# Nanobody mutations against an RNase III domain protein

The target was an RNase III domain-containing protein from Methanomicrobiales.

Target sequence: MRRWLDQLAAVADAIRVVRANVVPAIEADTGIPFSRPDLVILALFQPSTRNLFAEIGDHFRGTGACALSDADLERLAGLSDAAAALAWIGDAALKIGVLREIWNPDVRDAGLLTERRKRYESNANMARLCDRWHLYEHRIRLENDTAAGERDHLKGTLVESVYAILFLEGGLARVAEAVHLLRPQGIGE

Starting nanobody, numbered sequentially along the chain: EVQLQASGGGFVQPGGSLRLSCAASGSTVEDYAIGWFRQAPGKEREFVSAIINILITLSYYADSVKGRFTISRDNSKNTVYLQMNSLRAEDTATYYCAPLSATSRLGDDDYWGQGTQVTVSS

In silico complex, binder last:
Amino acid sequence: MRRWLDQLAAVADAIRVVRANVVPAIEADTGIPFSRPDLVILALFQPSTRNLFAEIGDHFRGTGACALSDADLERLAGLSDAAAALAWIGDAALKIGVLREIWNPDVRDAGLLTERRKRYESNANMARLCDRWHLYEHRIRLENDTAAGERDHLKGTLVESVYAILFLEGGLARVAEAVHLLRPQGIGE
Amino acid sequence: EVQLQASGGGFVQPGGSLRLSCAASGSTVEDYAIGWFRQAPGKEREFVSAIINILITLSYYADSVKGRFTISRDNSKNTVYLQMNSLRAEDTATYYCAPLSATSRLGDDDYWGQGTQVTVSS
């Protein structure tokens, strides 16, 4: 009964923290403020939040107790799906951005590009940048993590979403400017 | 964190109106989910209304006040308001504003400050 109020308060607090900490951490590295910082917040919504907004919609449908339309509640319930779609865009944009960084006229073998790209996009390397930006611990969720074996994949998805936002705000040029942040750790990488 | 001060209470006849203010200091009020709560004599503290920013502004009301009360926020004054219309005797209570997370502390008397008194009587 009152559980979804507590959950809603927790979501609102998580959003406040993302604005205060996560958005500035990314902006410090890219050097350019987001024009739509709410997209960073969107990217952090996890599937466990879908049930909250669906329950609110079901509970208040037709009662007038909630000032949001049914369409608004449906949009809120779909935020984690929108976040997943954003990551798909980022996956594509990041691949092109990385290939542009590692290609030169002496590359004569697509397998060489594949090997170089894997180092940038490995789960471990993506997780490093995810951690630098504090994306994983600031996911907007209602449940604690239970699947440690999928952690690096989730971290990579969050980083992809950031590059999706860069793409949406400034195209592939903006993505390319930020690829250096993913350069693999170590000598000559 | 944010410091919140409720004010604007008073005496009013049934059917009357009052506007309560929740002035914030130390932080920007827009960044917080803010709730109004009330406690009538001899009763437990209860939720009244909330204003929440989760990518869009959401306002929510307890069933007992919906249609009569309106919550709003003025960012330029760093203040949340509760407009109370069509007041009834059962709305008589001390009113408090607090972060919405205070819903987990309704029974913790040491948590709550002074509040502002609203008395509806003929």

All structures and binding effects described here were predicted by computer, and none was measured.

## The CDR3 edge and CDR2

The first variant changed the binder's Ser101 to His, and the predicted effect was negative. In CDR3, the serine had only grazed target Ala9. Histidine reached target Asp13, but the binder's Thr103 lost its hydrogen bond to target Asp6, so the ring may have unsettled the loop.

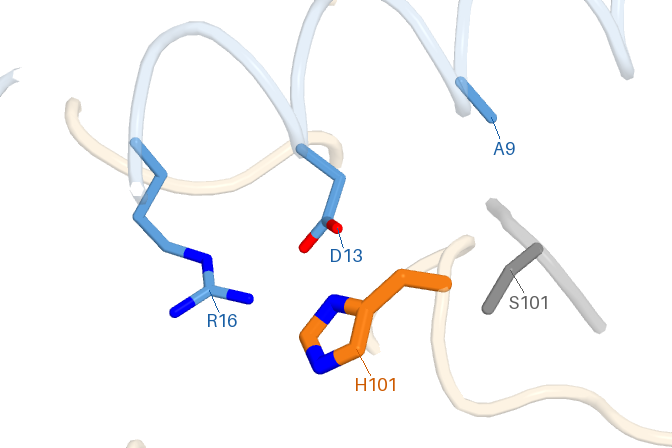
Ser101 to His near target Ala9, Asp13 and Arg16, with the old side chain in gray, the new one in orange and target residues in blue. Only one of the repeated predictions is pictured each time, with dashes for its possible hydrogen bonds; only those that persist from model to model count as bonds in the text.

Next came Ile56 to Pro in CDR2, together with Ser104 to Arg in CDR3. The predicted effect was neutral. Proline kept isoleucine's contacts with target Asp72 and Leu76, while arginine, like serine, hardly met target Asp6. Elsewhere, CDR3 gained packing on target Leu5 and Leu8, and the binder's Leu55 left target Leu79.

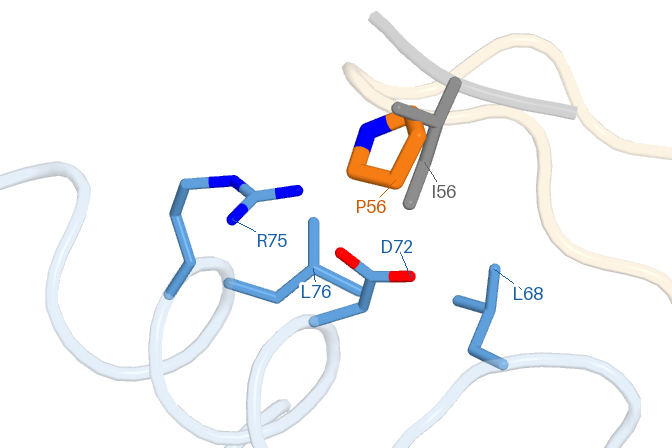
Ile56 to Pro beside target Leu68, Asp72, Arg75 and Leu76.

Pairing Leu100 to Tyr with Ser104 to Lys also made no appreciable predicted difference. Leucine had rested on target Ala9. Tyrosine extended that packing to Leu5 and Asp6 and hydrogen-bonded to Arg2 and Asp6, while lysine found no steady partner. Losses may have offset these gains: the binder's Thr103 gave up its bond to target Asp6, and its Tyr60 left target Phe60.

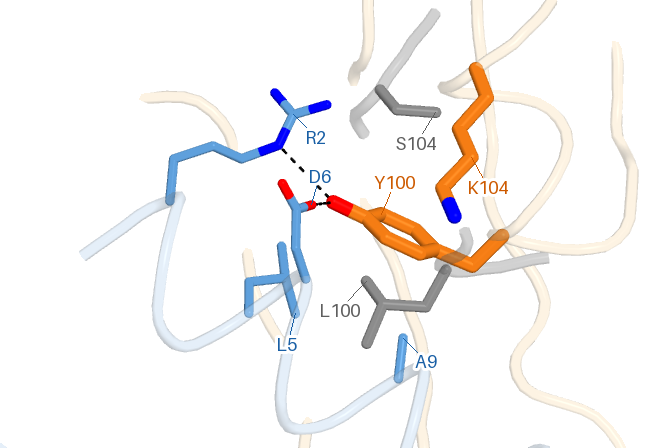
Leu100 to Tyr and Ser104 to Lys, with target Arg2, Leu5, Asp6 and Ala9.

## The CDR2 loop and its neighbours

Changing Ile52 to Met had a positive predicted effect, and this variant became the running best. Both side chains packed against target Leu8, so the contacts alone did not explain the gain. Methionine is unbranched and flexible, and perhaps fitted that nonpolar helix face more comfortably.

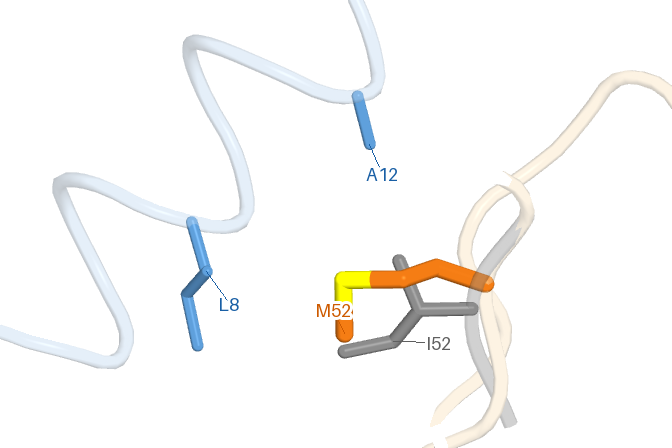
Ile52 to Met beside target Leu8 and Ala12.

With Met52 in place, Leu55 to Asn was strongly negative in the prediction. Leucine had lain against target Asp38, Ile41, Leu42 and Leu79, a mostly hydrophobic patch. The variant could not be placed reliably on the target, and a small polar amide was plausibly a poor cover for that surface.

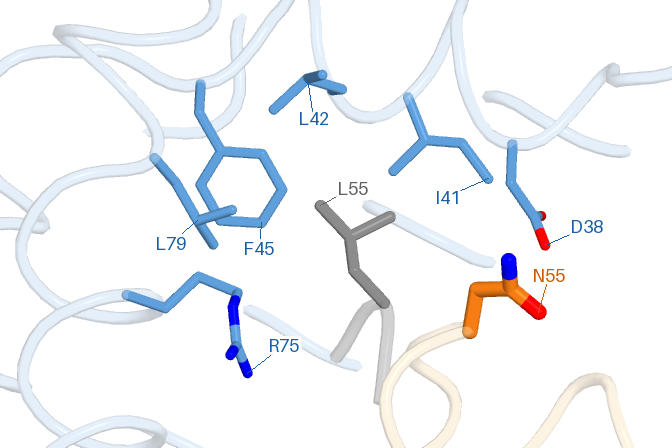
Leu55 to Asn among target Asp38, Ile41, Leu42, Phe45, Arg75 and Leu79.

For Leu55 to Lys, the predicted effect was again strongly negative, and the binding mode was uncertain. Although target Asp38 offered an opposite charge, leucine's other partners were nonpolar. Bringing a charge among them probably cost more than any salt bridge could repay.

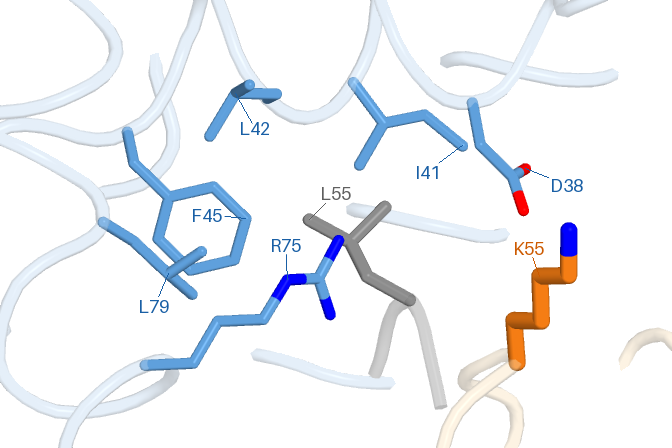
Leu55 to Lys, laid onto the earlier design's pose, with target Asp38, Ile41, Leu42, Phe45, Arg75 and Leu79.

Back in CDR3, Ser101 to Asn was predicted to be neutral. The faint contact with target Ala9 disappeared, and the binder's framework Lys66 gained a hydrogen bond to the backbone of target Thr63. Position 101 seemed to contribute little, tolerating a small amide better than a histidine ring.

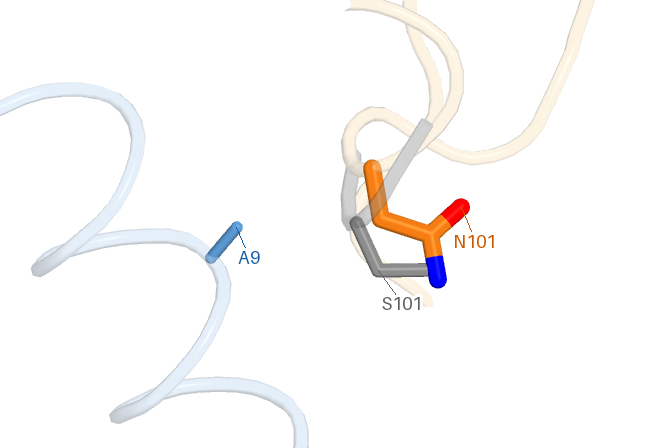
Ser101 to Asn near target Ala9.

Mutating Asn53 to Gly produced a large negative predicted effect. Asparagine had only brushed target Ile15 and Arg19, and glycine still brushed Ile15, so lost contact hardly accounted for the drop. The asparagine may have helped shape CDR2, which glycine's flexibility would loosen.

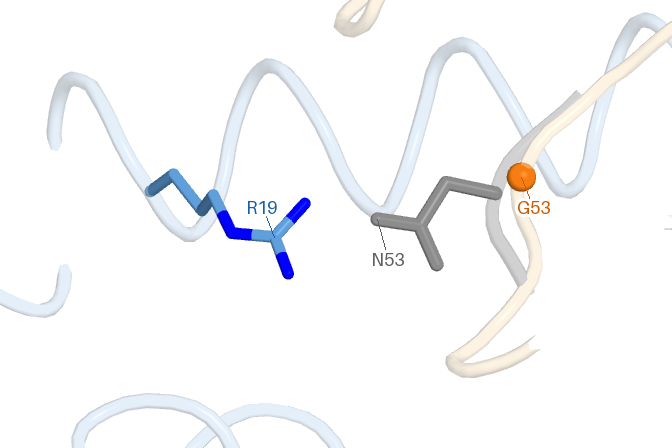
Asn53 to Gly near target Arg19.

The following variant combined Ala33 to Thr in CDR1 with Leu55 to Phe, and its predicted effect was negative. Threonine pressed on target Ala12, which alanine had scarcely reached. Phenylalanine kept leucine's partners and added target Phe45. More contact had not made a better design, though this variant alone could not show which mutation was responsible.

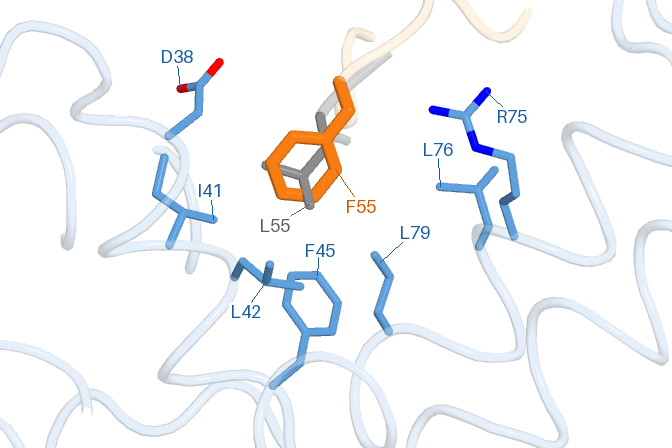
Leu55 to Phe with target Asp38, Ile41, Leu42, Phe45, Arg75, Leu76 and Leu79.

Tyr32 to Ile and Ile54 to Arg, made together, had a severely negative predicted effect. Tyrosine had packed on target Arg16, and Ile54 on target Ile15, Phe53 and Leu76. No trustworthy pose emerged. A charge in that hydrophobic site was a likely cause, but losing the aromatic ring could also have mattered.

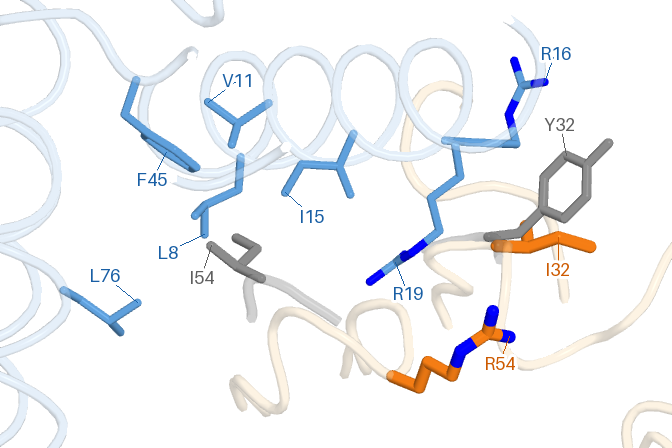
Ile54 to Arg and Tyr32 to Ile, laid onto the earlier design's pose, with target Leu8, Val11, Ile15, Arg16, Arg19, Phe45 and Leu76.

On its own, Leu55 to Phe left predicted binding about where it was. The ring retained target Asp38, Leu42 and Leu79, though not Ile41. This site evidently accepted an aromatic residue, which pointed to Thr33, alone or in combination, as the problem in the earlier pair. Threonine may have crowded target Ala12.

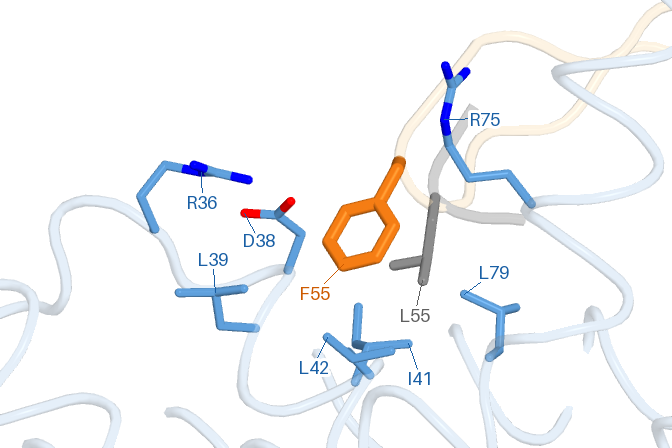
Leu55 to Phe with target Arg36, Asp38, Leu39, Ile41, Leu42, Arg75 and Leu79.

A negative predicted effect followed from Asp31 to Leu with Ser59 to Thr. In CDR1, aspartate had packed on target Arg16, whereas leucine only skimmed Arg16 and Arg19. Position 59, in CDR2, stayed in loose contact near target Cys66, and the binder's Ile54 lost target Leu76. Removing an acid beside arginines might explain the decline, but neither mutation was tested alone.

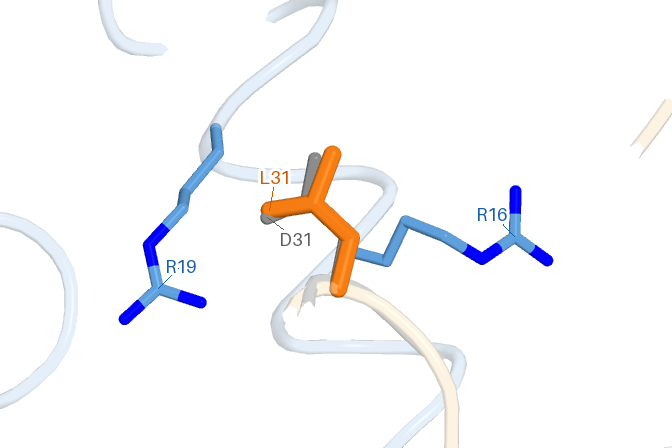
Asp31 to Leu near target Arg16 and Arg19.

## Positions 53 to 56 of CDR2

For Ile54 to Pro, the predicted effect was negative. Isoleucine had reached target Ile15, Phe53 and Leu76, while proline held no steady contact. The pose shifted, and the binder's Leu55 came away from target Asp38 and Leu79. Proline was probably too short or too constraining to anchor the loop here.

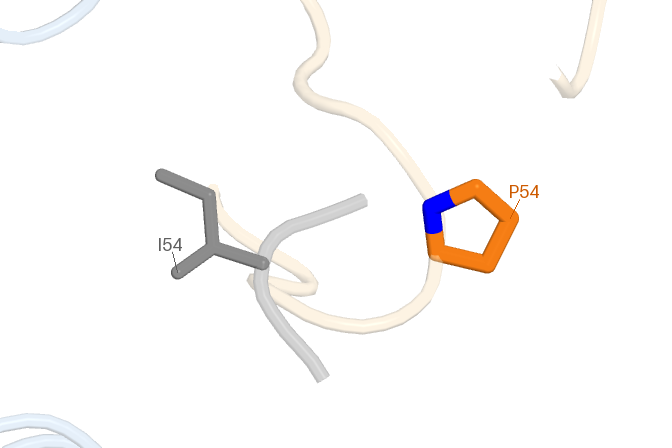
Ile54 to Pro, with the old binder laid onto the new pose and no target residue close enough to be drawn.

Ile56 to Pro, this time alone, had a positive predicted effect and joined Met52 in the running best. Proline kept target Asp72 and Leu76 but let go of Leu68. The binder's Asn53 now packed on target Ala12 and hydrogen-bonded to its backbone, and Ile54 reached target Phe45, although Leu55 lost target Ile41 and Leu79. Proline may have favored a better-fitting turn. The earlier neutral variant had carried Arg104 and lacked Met52, and either difference could have hidden the benefit.

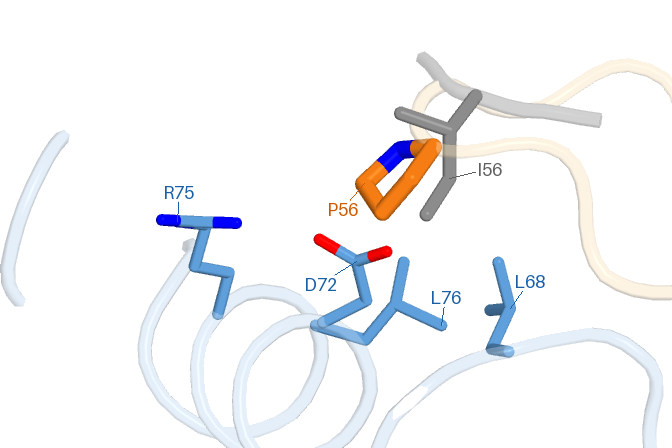
Ile56 to Pro beside target Leu68, Asp72, Arg75 and Leu76.

Then came Ile54 to Met with Leu55 to Tyr. The predicted effect was positive, and both were carried forward. Methionine kept target Phe45 and Leu76, trading Ile15 and Leu79 for Phe53. Tyrosine only grazed target Asp38, on which leucine had packed, and the binder's Asp31 lost a salt bridge to target Arg19. A flexible sulfur-containing side chain may have suited the aromatic pocket, but the credit belonged to the pair.

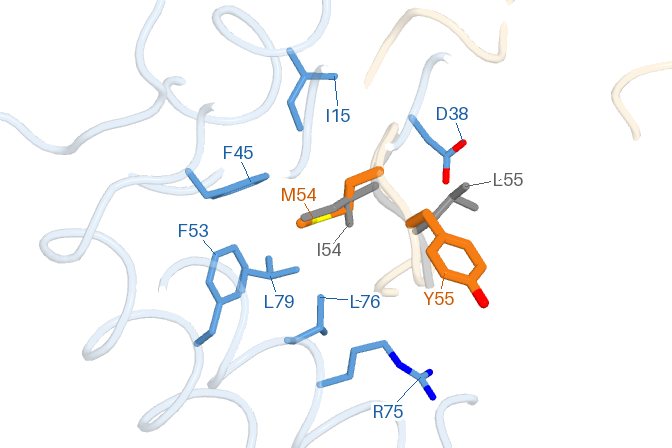
Ile54 to Met and Leu55 to Tyr, with target Ile15, Asp38, Phe45, Phe53, Arg75, Leu76 and Leu79.

With Asn53 to Trp, the predicted effect was sharply negative. Asparagine had packed on target Ala12 and Ile15, hydrogen-bonded to the Ala12 backbone, and used its own backbone to bond to target Arg19. The tryptophan variant had no dependable pose. Since glycine had also fared badly, the position seemed to need asparagine's particular size and polarity.

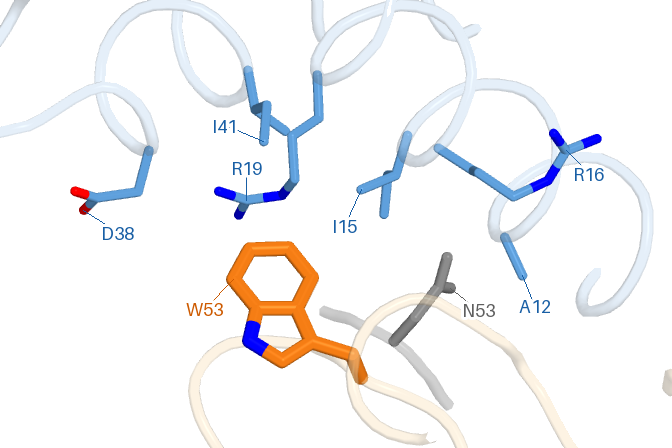
Asn53 to Trp with target Ala12, Ile15, Arg16, Arg19, Asp38 and Ile41.

## The interface as a whole

The best design overall carried Ile52 to Met, Ile54 to Met, Leu55 to Tyr and Ile56 to Pro, all in CDR2. Its predicted binding was far better than the starting nanobody's, and its interface was modelled with confidence.

Final sequence: EVQLQASGGGFVQPGGSLRLSCAASGSTVEDYAIGWFRQAPGKEREFVSAIMNMYPTLSYYADSVKGRFTISRDNSKNTVYLQMNSLRAEDTATYYCAPLSATSRLGDDDYWGQGTQVTVSS

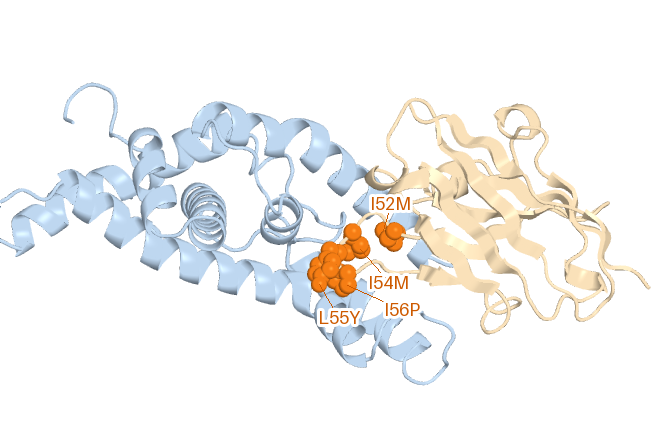
The final complex, with the target in pale blue, the binder in pale orange and the side chains that differ from the start as orange spheres.

The predictions favored a largely hydrophobic CDR2 at the centre of the interface. The binder's Met52 covered target Leu8 and Ala12, Met54 met target Phe45, Phe53 and Leu76, and Pro56 sat against target Asp72 and Leu76. Its Leu58 packed on target Leu8, Ile56, Leu68 and Leu76. Within this loop, Asn53 supplied a compact hydrogen-bonding side chain, and position 55 preferred leucine or an aromatic residue, even though the final tyrosine made little contact.

Around that centre, the binder's framework Phe47 and Tyr60, with Leu100 and Thr103 of CDR3, covered the target's first helix from Trp4 to Ala9, while its Tyr32 packed on target Arg16. The predictions argued against Asn or Lys at binder position 55, Gly or Trp at 53, Pro at 54 and His at 101. Less certainly, they also disfavored a charge at 54, extra bulk at 33 and removal of the acid at 31. What they favored for this target was well-fitting nonpolar side chains on a suitably shaped CDR2, and simply adding contacts was not enough.